# Nanobody substitutions at a cysteine methyltransferase interface

The target is a cysteine methyltransferase from unclassified Candidatus Saccharibacteria, possibly a single domain of that protein.

Target sequence: MPNADFRVRVEKIISQLPADKVTTYGDVAALAGSAYASRVVGGIAHYGNPELPWHRLVNRRGGLAVGFPGGPDVQRQLLLQDGIQCIDNKVVNFEDLRWHPNFL

Starting nanobody, numbered sequentially along the chain: QVQLQESGGGLVQAGGSLRLSCAASGNIFDFWLMGWYRQAPGKEREFVAAIIWGGSTAYADSVKGRFTISRDNAKNTVYLQMNSLKPEDTAVYYCASLANNYWGQGTQVTVSS

Predicted complex (target, then binder):
Amino acid sequence: MPNADFRVRVEKIISQLPADKVTTYGDVAALAGSAYASRVVGGIAHYGNPELPWHRLVNRRGGLAVGFPGGPDVQRQLLLQDGIQCIDNKVVNFEDLRWHPNFL
Amino acid sequence: QVQLQESGGGLVQAGGSLRLSCAASGNIFDFWLMGWYRQAPGKEREFVAAIIWGGSTAYADSVKGRFTISRDNAKNTVYLQMNSLKPEDTAVYYCASLANNYWGQGTQVTVSS
Repeated sequence: MPNADFRVRVEKIISQLPADKVTTYGDVAALAGSAYASRVVGGIAHYGNPELPWHRLVNRRGGLAVGFPGGPDVQRQLLLQDGIQCIDNKVVNFEDLRWHPNFL
Repeated sequence: QVQLQESGGGLVQAGGSLRLSCAASGNIFDFWLMGWYRQAPGKEREFVAAIIWGGSTAYADSVKGRFTISRDNAKNTVYLQMNSLKPEDTAVYYCASLANNYWGQGTQVTVSS
């Protein structure tokens, strides 16, 4: 079961996400030590540190969040500002842009 | 708990400019994603612009190049600079905390031809 330390670890991980990369709810959950808690990672975006790039969390196939605040088109445009293109609510070249941090 | 107060609306001639402000108070965790929506009489509320804490923005196609959203995180205030205004921009403009679905009371913008 995720605990308060899990949120802290999630935010630490997200703070290290390079500006031109995306990550997934599952990858962050696994890096934070609770691979089963991908939905909890998504929930943290609503109440977590506002300085963090929560818009760069996508699903395991590179798909944008249907429930993104303001809709997935808002997420798409925010990603475009980071140089990340999306087509049909999916990140283009997702596997190339998917972050693989070396601290694991 | 969250309060959003819009200001800066008014009457302006087509081609003119207005700057809207949205003063926000409350828990900073509610302000990650802020935005502006508008609603003209007899129409549904429509998206205008959004900005995240870090400064990245999104715009409706109808306002791109004419409107600029910005924020001052020290003042917890969001702005909408509206240039090259058209009569079609006439609406009540609402500030919103989109992450948690909080809305202001709205400010009227009227663009005369």

Every structure and every effect on binding described here comes from computation rather than experiment.

## Around target Leu78 and Pro69

The first variant carries I52Y in the nanobody's CDR2, where Ile52 rests against target Leu78. Predicted binding is much weaker than for the starting design, which remains the incumbent. No reliable bound arrangement emerges. A long, rigid tyrosine may not fit the space that a compact aliphatic side chain fills beside Leu78.

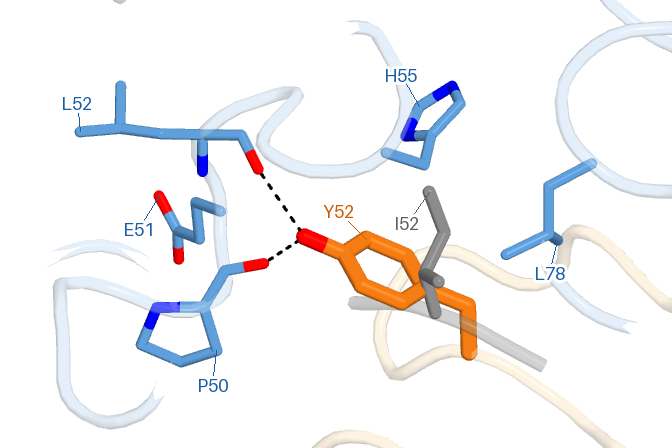
I52Y is shown near target Pro50, His55 and Leu78, with the old side chain in gray, the new one in orange and target residues in blue. Each close-up shows one of several predicted models, with close polar atoms joined by dashes; only those that persist from model to model count as bonds in the text.

The next variant combines L33F in CDR1 with S56G and A58G in CDR2. Leu33 contacts target Pro69, Ser56 meets target Gln81, and Ala58 lies against target Val74 and Gln77. The predicted effect is strongly negative, and the binder's placement becomes uncertain. The glycines remove side chains and may loosen CDR2, while phenylalanine could crowd Pro69, but these effects cannot be separated here.

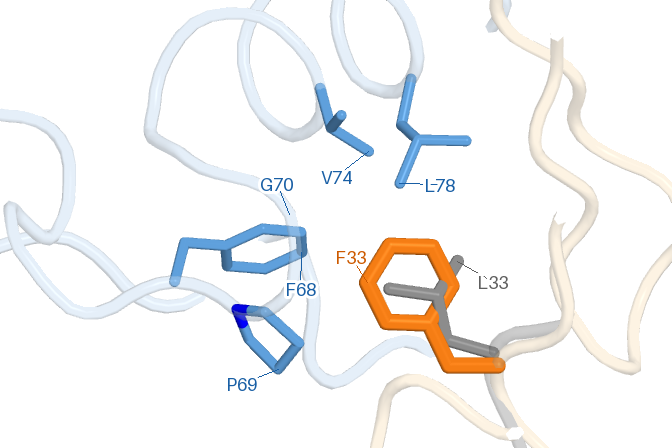
L33F is overlaid on the incumbent's pose near target Phe68, Pro69 and Val74.

F29S, W32L and T57H are then made together. In CDR1, Phe29 covers target Gly48, Asn49 and Pro50, while Trp32 contacts target Pro50, Trp54, His55 and Phe68 and hydrogen-bonds to the target's Leu52 backbone. Thr57 in CDR2 only grazes target Gln77, Leu78 and Gln81. This variant is predicted to bind far worse and has no dependable docked structure. Removing both aromatic rings around Pro50 is a plausible cause, although T57H may contribute.

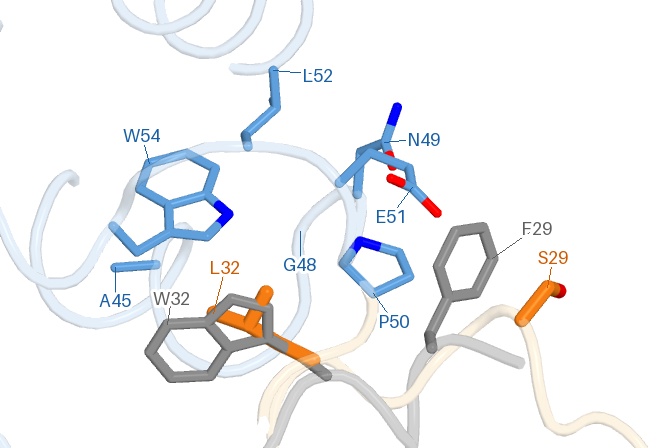
W32L and F29S are shown with target Gly48, Asn49, Pro50 and Trp54.

I28F, W32T and L33N all fall in CDR1. Ile28 brushes target Pro50, Trp32 sits among that proline and the target's nearby rings, and Leu33 rests on target Pro69. The combination is predicted to be very harmful, so the starting design stays. The complex cannot be modelled with confidence, perhaps because small polar side chains are poor partners for this largely nonpolar surface.

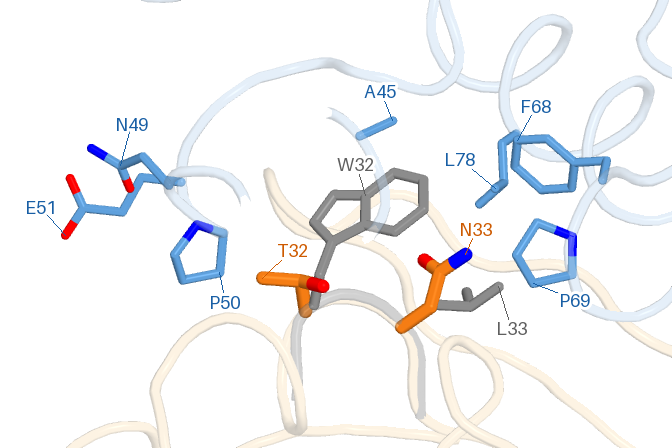
W32T and L33N are overlaid on the incumbent's pose near target Pro50, Phe68 and Pro69.

## From target His46 to Glu51

A99N alters CDR3, where Ala99 hydrogen-bonds to target His46 through its own backbone. Predicted affinity is much higher, and this variant becomes the incumbent. Asn99 keeps that bond and adds one to the backbone of His46, while the binder's Ile28 settles against target Pro50. The likely advantage is that an amide can pair with a main-chain polar group, which alanine's methyl cannot do.

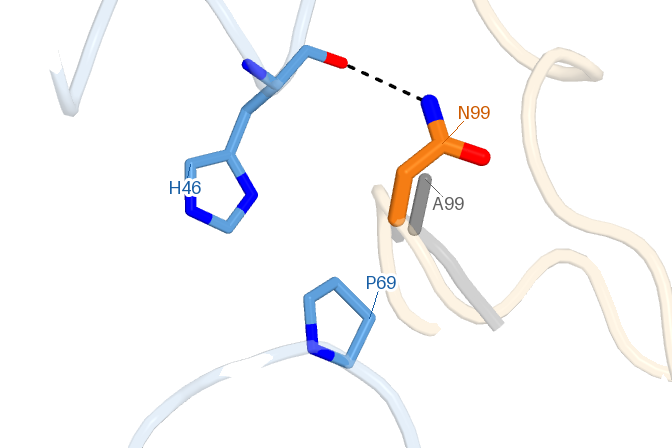
A99N is shown beside target His46 and Pro69.

On this background come W32I, L33W and Y59R. Trp32 contacts the target's ring cluster from Pro50 to Phe68, Leu33 touches target Pro69, and the backbone of Tyr59 in CDR2 hydrogen-bonds to target Gln77. Predicted binding is far weaker, with no trustworthy placement of the binder. Shrinking position 32 while enlarging its neighbour may spoil the fit of CDR1, though no single substitution can be blamed.

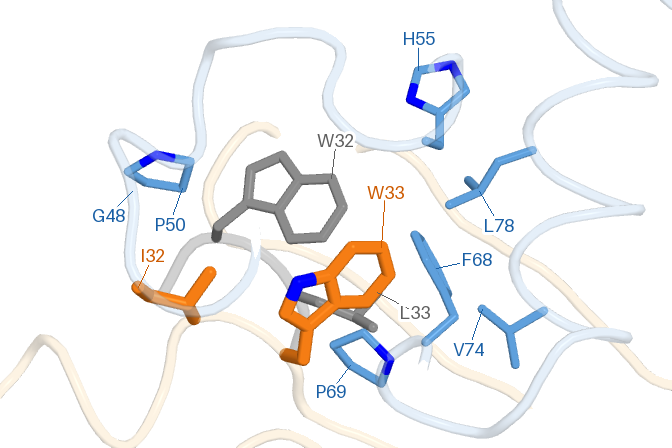
W32I and L33W are shown with target Pro50, His55, Phe68 and Pro69.

Another variant brings together F29Y, S56L and T57Y. Phe29 lies along target Gly48 to Pro50 and Ser56 touches target Gln81. In the incumbent, Thr57 hydrogen-bonds to Gln81 through both backbone and side chain. The set is predicted to be helpful, and all three substitutions are carried forward. Tyr29 extends its contact to target Tyr47, and Leu56 reaches target His55 as well as Gln81. Tyr57 keeps the backbone bond and trades the side-chain bond for packing against Gln81. Broader surface coverage probably explains the gain, but the share of each substitution is unknown.

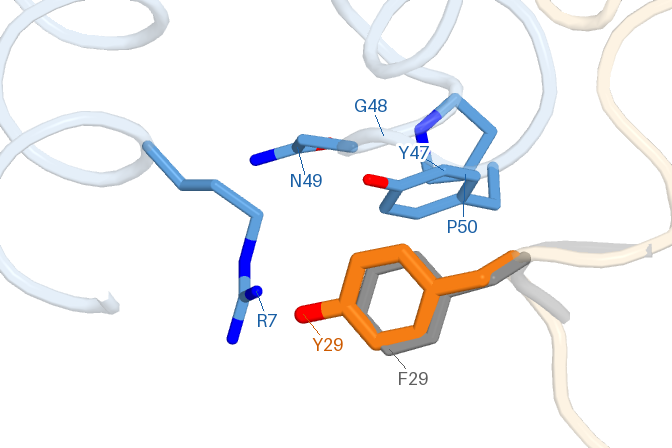
F29Y is shown with target Tyr47, Gly48, Asn49 and Pro50.

W53S replaces the CDR2 tryptophan that lies over target Pro50 and Glu51. Predicted affinity is much lower, and the substitution is dropped. Ser53 still touches Pro50 and hydrogen-bonds to its backbone, but no longer covers Glu51. The binder also loses the Ile28 contact with Pro50 and the Trp32 bond to target Leu52. A new hydrogen bond apparently cannot make up for the indole's broad face.

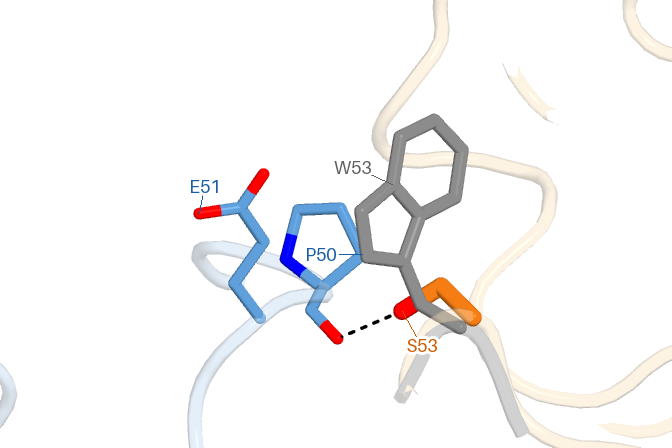
W53S is shown beside target Pro50 and Glu51.

Next, W32L, W53N and Y57L are combined. Both tryptophans flank target Pro50, and Tyr57 lies against target Gln81. The predicted effect is heavily negative, and the binding mode is left unresolved. Each substitution removes an aromatic ring, so lost packing is a reasonable explanation, consistent with the result for W53S alone.

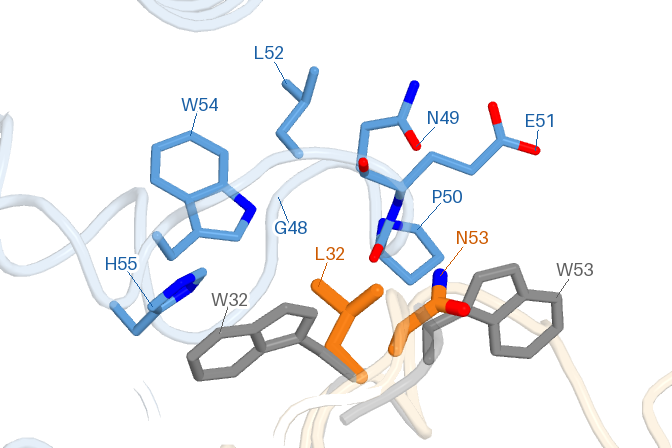
W32L and W53N are overlaid on the incumbent's pose near target Pro50, Glu51, Trp54 and His55.

## The target's Pro69 and Pro50 loops

L33I swaps the leucine resting on target Pro69 for its isomer. The variant is predicted to bind better and becomes the incumbent. Ile33 touches the same proline, and the binder's Trp32 loses its hydrogen bond to the target's Leu52 backbone, so the contacts do not explain the gain. Branching closer to the backbone may suit the local shape. The Leu52 bond, at least, appears dispensable.

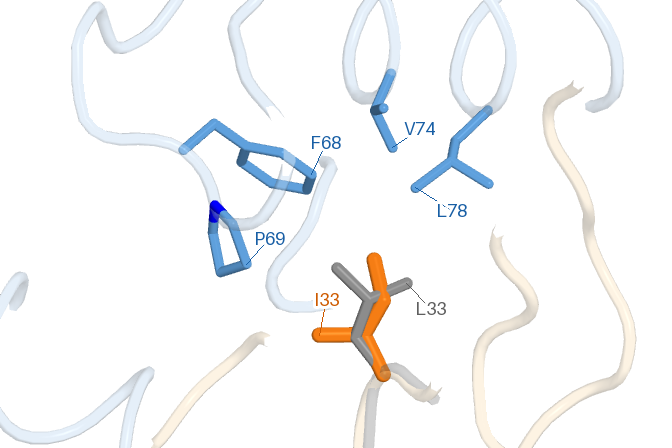
L33I is shown with target Phe68, Pro69, Val74 and Leu78.

W32Y, L56S and N99L change a residue in each CDR. Trp32 contacts target Pro50, Trp54, His55 and Phe68, Leu56 spans target His55 and Gln81, and Asn99 hydrogen-bonds to target His46. Together they are predicted to be very harmful. Tyr32 keeps Pro50 and Trp54 and gains hydrogen bonds to His55, but loses Phe68. Ser56 only skims target Leu78, Gln81 and Asp82, and Leu99 lies against His46 without hydrogen bonding. Any of these losses could contribute.

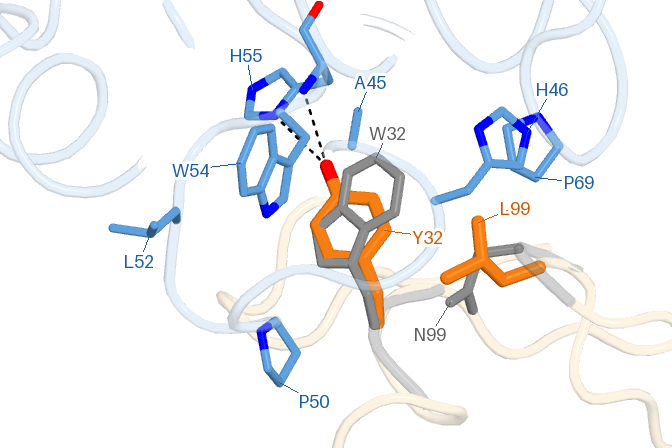
W32Y and N99L are shown with target His46, Pro50, Trp54 and His55.

W53S returns, now on the Ile33 background, again replacing the indole over target Pro50 and Glu51. Predicted binding is much weaker. Ser53 once more touches Pro50 and bonds to its backbone. The binder's Ile28 slips off Pro50, while its Trp32 gains contact with target Pro69. Because this incumbent already lacks the Leu52 bond, the repeated penalty points to lost tryptophan packing as the likelier cause.

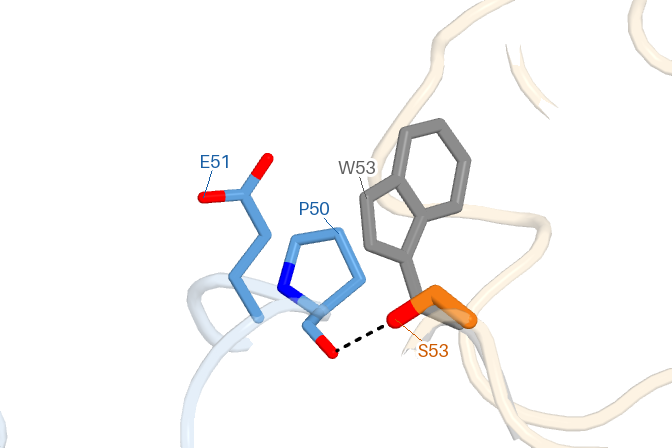
W53S on the Ile33 background is shown beside target Pro50 and Glu51.

## The target helix bearing Gln77 and Gln81

Y57D puts a short acidic side chain in place of Tyr57, which lies against target Gln81 and hydrogen-bonds to it through the backbone. Predicted affinity is lower, so tyrosine stays. Asp57 retains the backbone bond and adds a side-chain bond to Gln81, but gives up the packing. The new bond may not repay the loss of the ring and the cost of partly desolvating a charge.

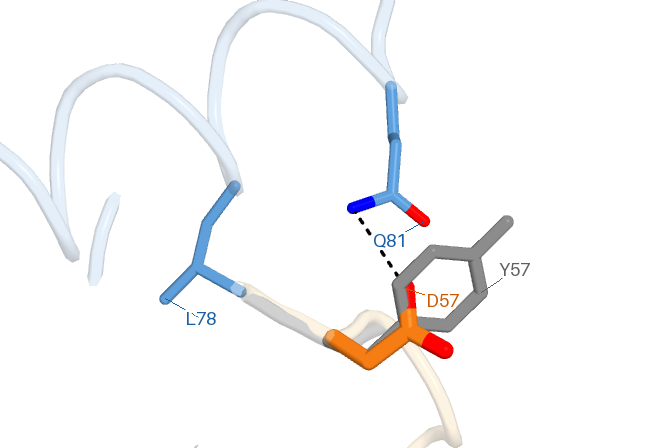
Y57D is shown with target Leu78 and Gln81.

Y57H replaces the same tyrosine beside target Gln81 with a smaller ring. The substitution is predicted to be harmless, with about the same binding, and the incumbent is kept. His57 preserves both the backbone bond and the packing on Gln81. Together with Y57D, this suggests that a flat ring matters here more than tyrosine's hydroxyl.

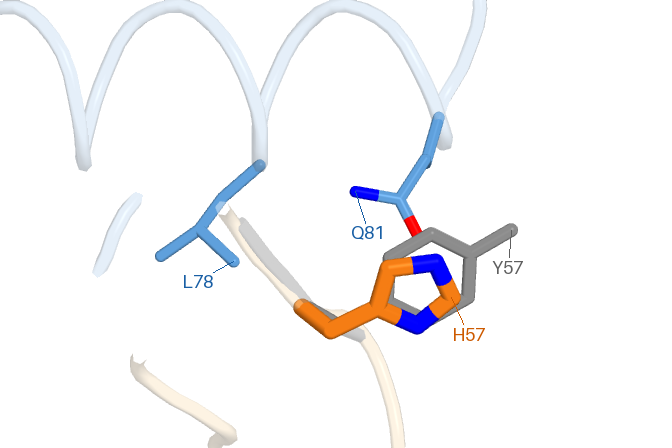
Y57H is shown with target Leu78 and Gln81.

A58G, now on its own, removes the methyl group that sits against target Val74 and Gln77. This variant is predicted to bind far worse, and no convincing complex is obtained. The methyl may fill a small hollow against the helix, and glycine may also loosen the segment whose backbone bonds to Gln77 and Gln81. This substitution could by itself account for the earlier result with L33F and S56G.

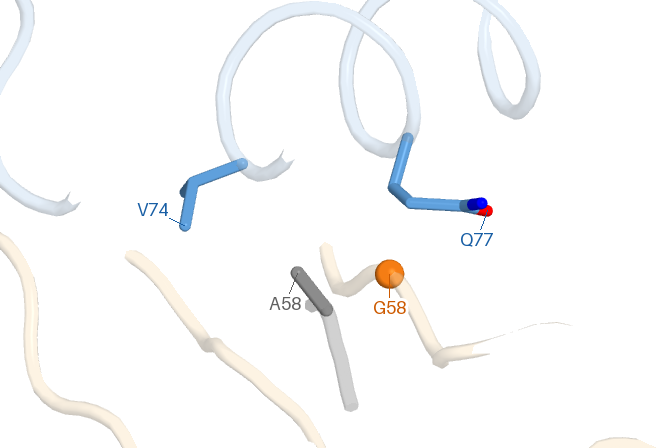
A58G is shown beside target Val74 and Gln77.

## CDR1 around target Pro50

Y29D, W32Y and Y57T are introduced together. Tyr29 covers target Tyr47 to Pro50, Trp32 contacts target Pro50, Trp54, His55 and Phe68, and Tyr57 lies against target Gln81. The predicted effect is strongly negative. Asp29 makes no lasting contact, Tyr32 touches only Pro50, and Thr57 retains just the backbone bond to Gln81. The binder's Leu56 also loses target His55. Packing thins across the interface, which probably explains the decline without singling out one substitution.

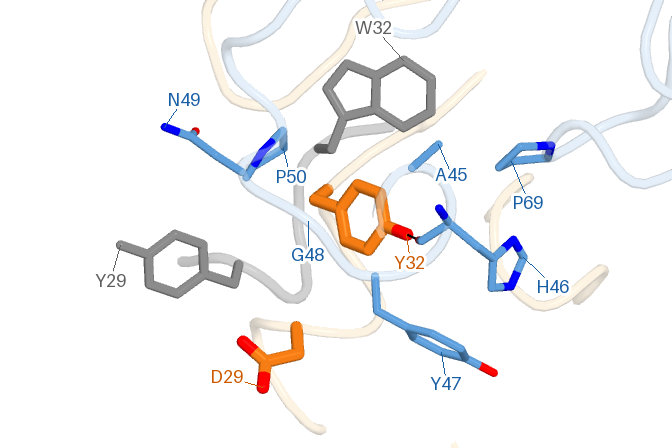
W32Y and Y29D are shown with target Tyr47, Gly48, Asn49 and Pro50.

I28V shortens the isoleucine that leans on target Pro50. Predicted affinity is essentially unchanged, and Ile28 is retained. Val28 only just reaches the proline, which suggests that this contact adds little and that its loss is not the main cost of W53S.

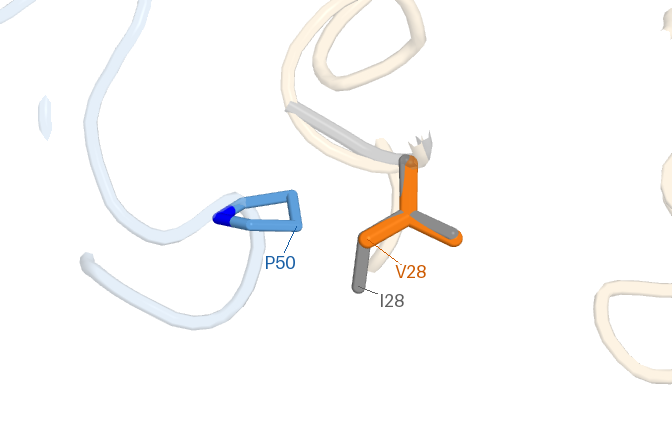
I28V is shown beside target Pro50.

W32I, made alone, replaces the indole that contacts target Pro50, Trp54, His55 and Phe68. It is predicted to be severely harmful, and the binder has no reliable position on the target. Hydrophobicity alone seems insufficient, since isoleucine lacks the reach and flat face needed to span these rings. This fits the large predicted losses in every combination that replaces Trp32.

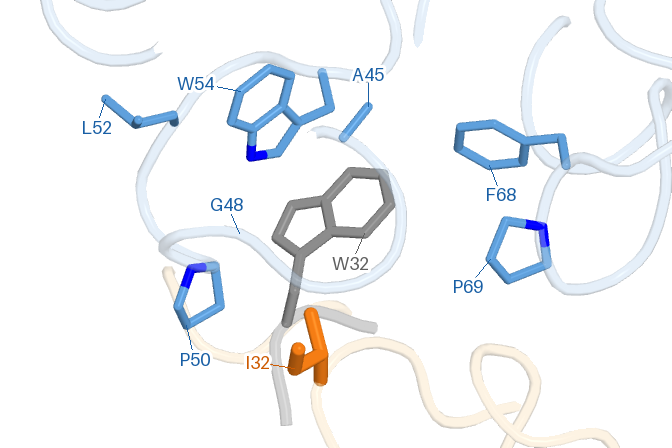
W32I is shown with target Pro50, Leu52, Trp54 and Phe68.

## The resulting interface

The best design overall carries F29Y, L33I, S56L, T57Y and A99N. It is predicted to bind far better than the starting nanobody, and its interface is modelled with confidence.

Final sequence: QVQLQESGGGLVQAGGSLRLSCAASGNIYDFWIMGWYRQAPGKEREFVAAIIWGGLYAYADSVKGRFTISRDNAKNTVYLQMNSLKPEDTAVYYCASLNNNYWGQGTQVTVSS

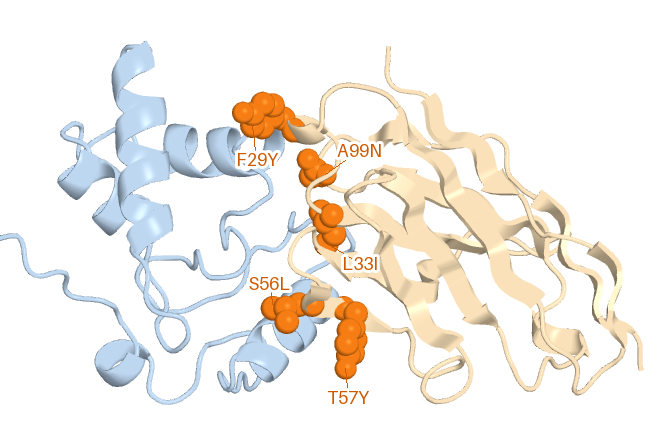
The final complex is shown with the target in pale blue, the binder in pale orange and the side chains that differ from the start as orange spheres.

The predictions favor broad aromatic cover around target Pro50. Binder Trp32 bridges that proline and target Trp54, His55 and Phe68, while binder Trp53 covers Pro50 and Glu51. Binder Tyr29 lies along target Tyr47 to Pro50, although its benefit is seen only in combination. Binder position 28 accepts isoleucine or valine.

Toward target Pro69 and the helix from Val74 to Gln81, the predictions favor closely fitting aliphatic residues in the binder: Ile33 on Pro69, Ile52 on Leu78, and Ala58 on Val74 and Gln77. Binder position 57 prefers a ring, tyrosine or histidine, against Gln81, and the neighbouring Leu56 adds contact with target His55. The clearest polar preference is for asparagine at binder position 99, where it bonds to the backbone of target His46.

The changes to avoid, according to the predictions, are smaller side chains in place of either interface tryptophan, tyrosine at 52, glycine at 58 and aspartate at 57. On this surface, a new hydrogen bond tends to be favored when it adds to existing packing and disfavored when it replaces a well-placed ring.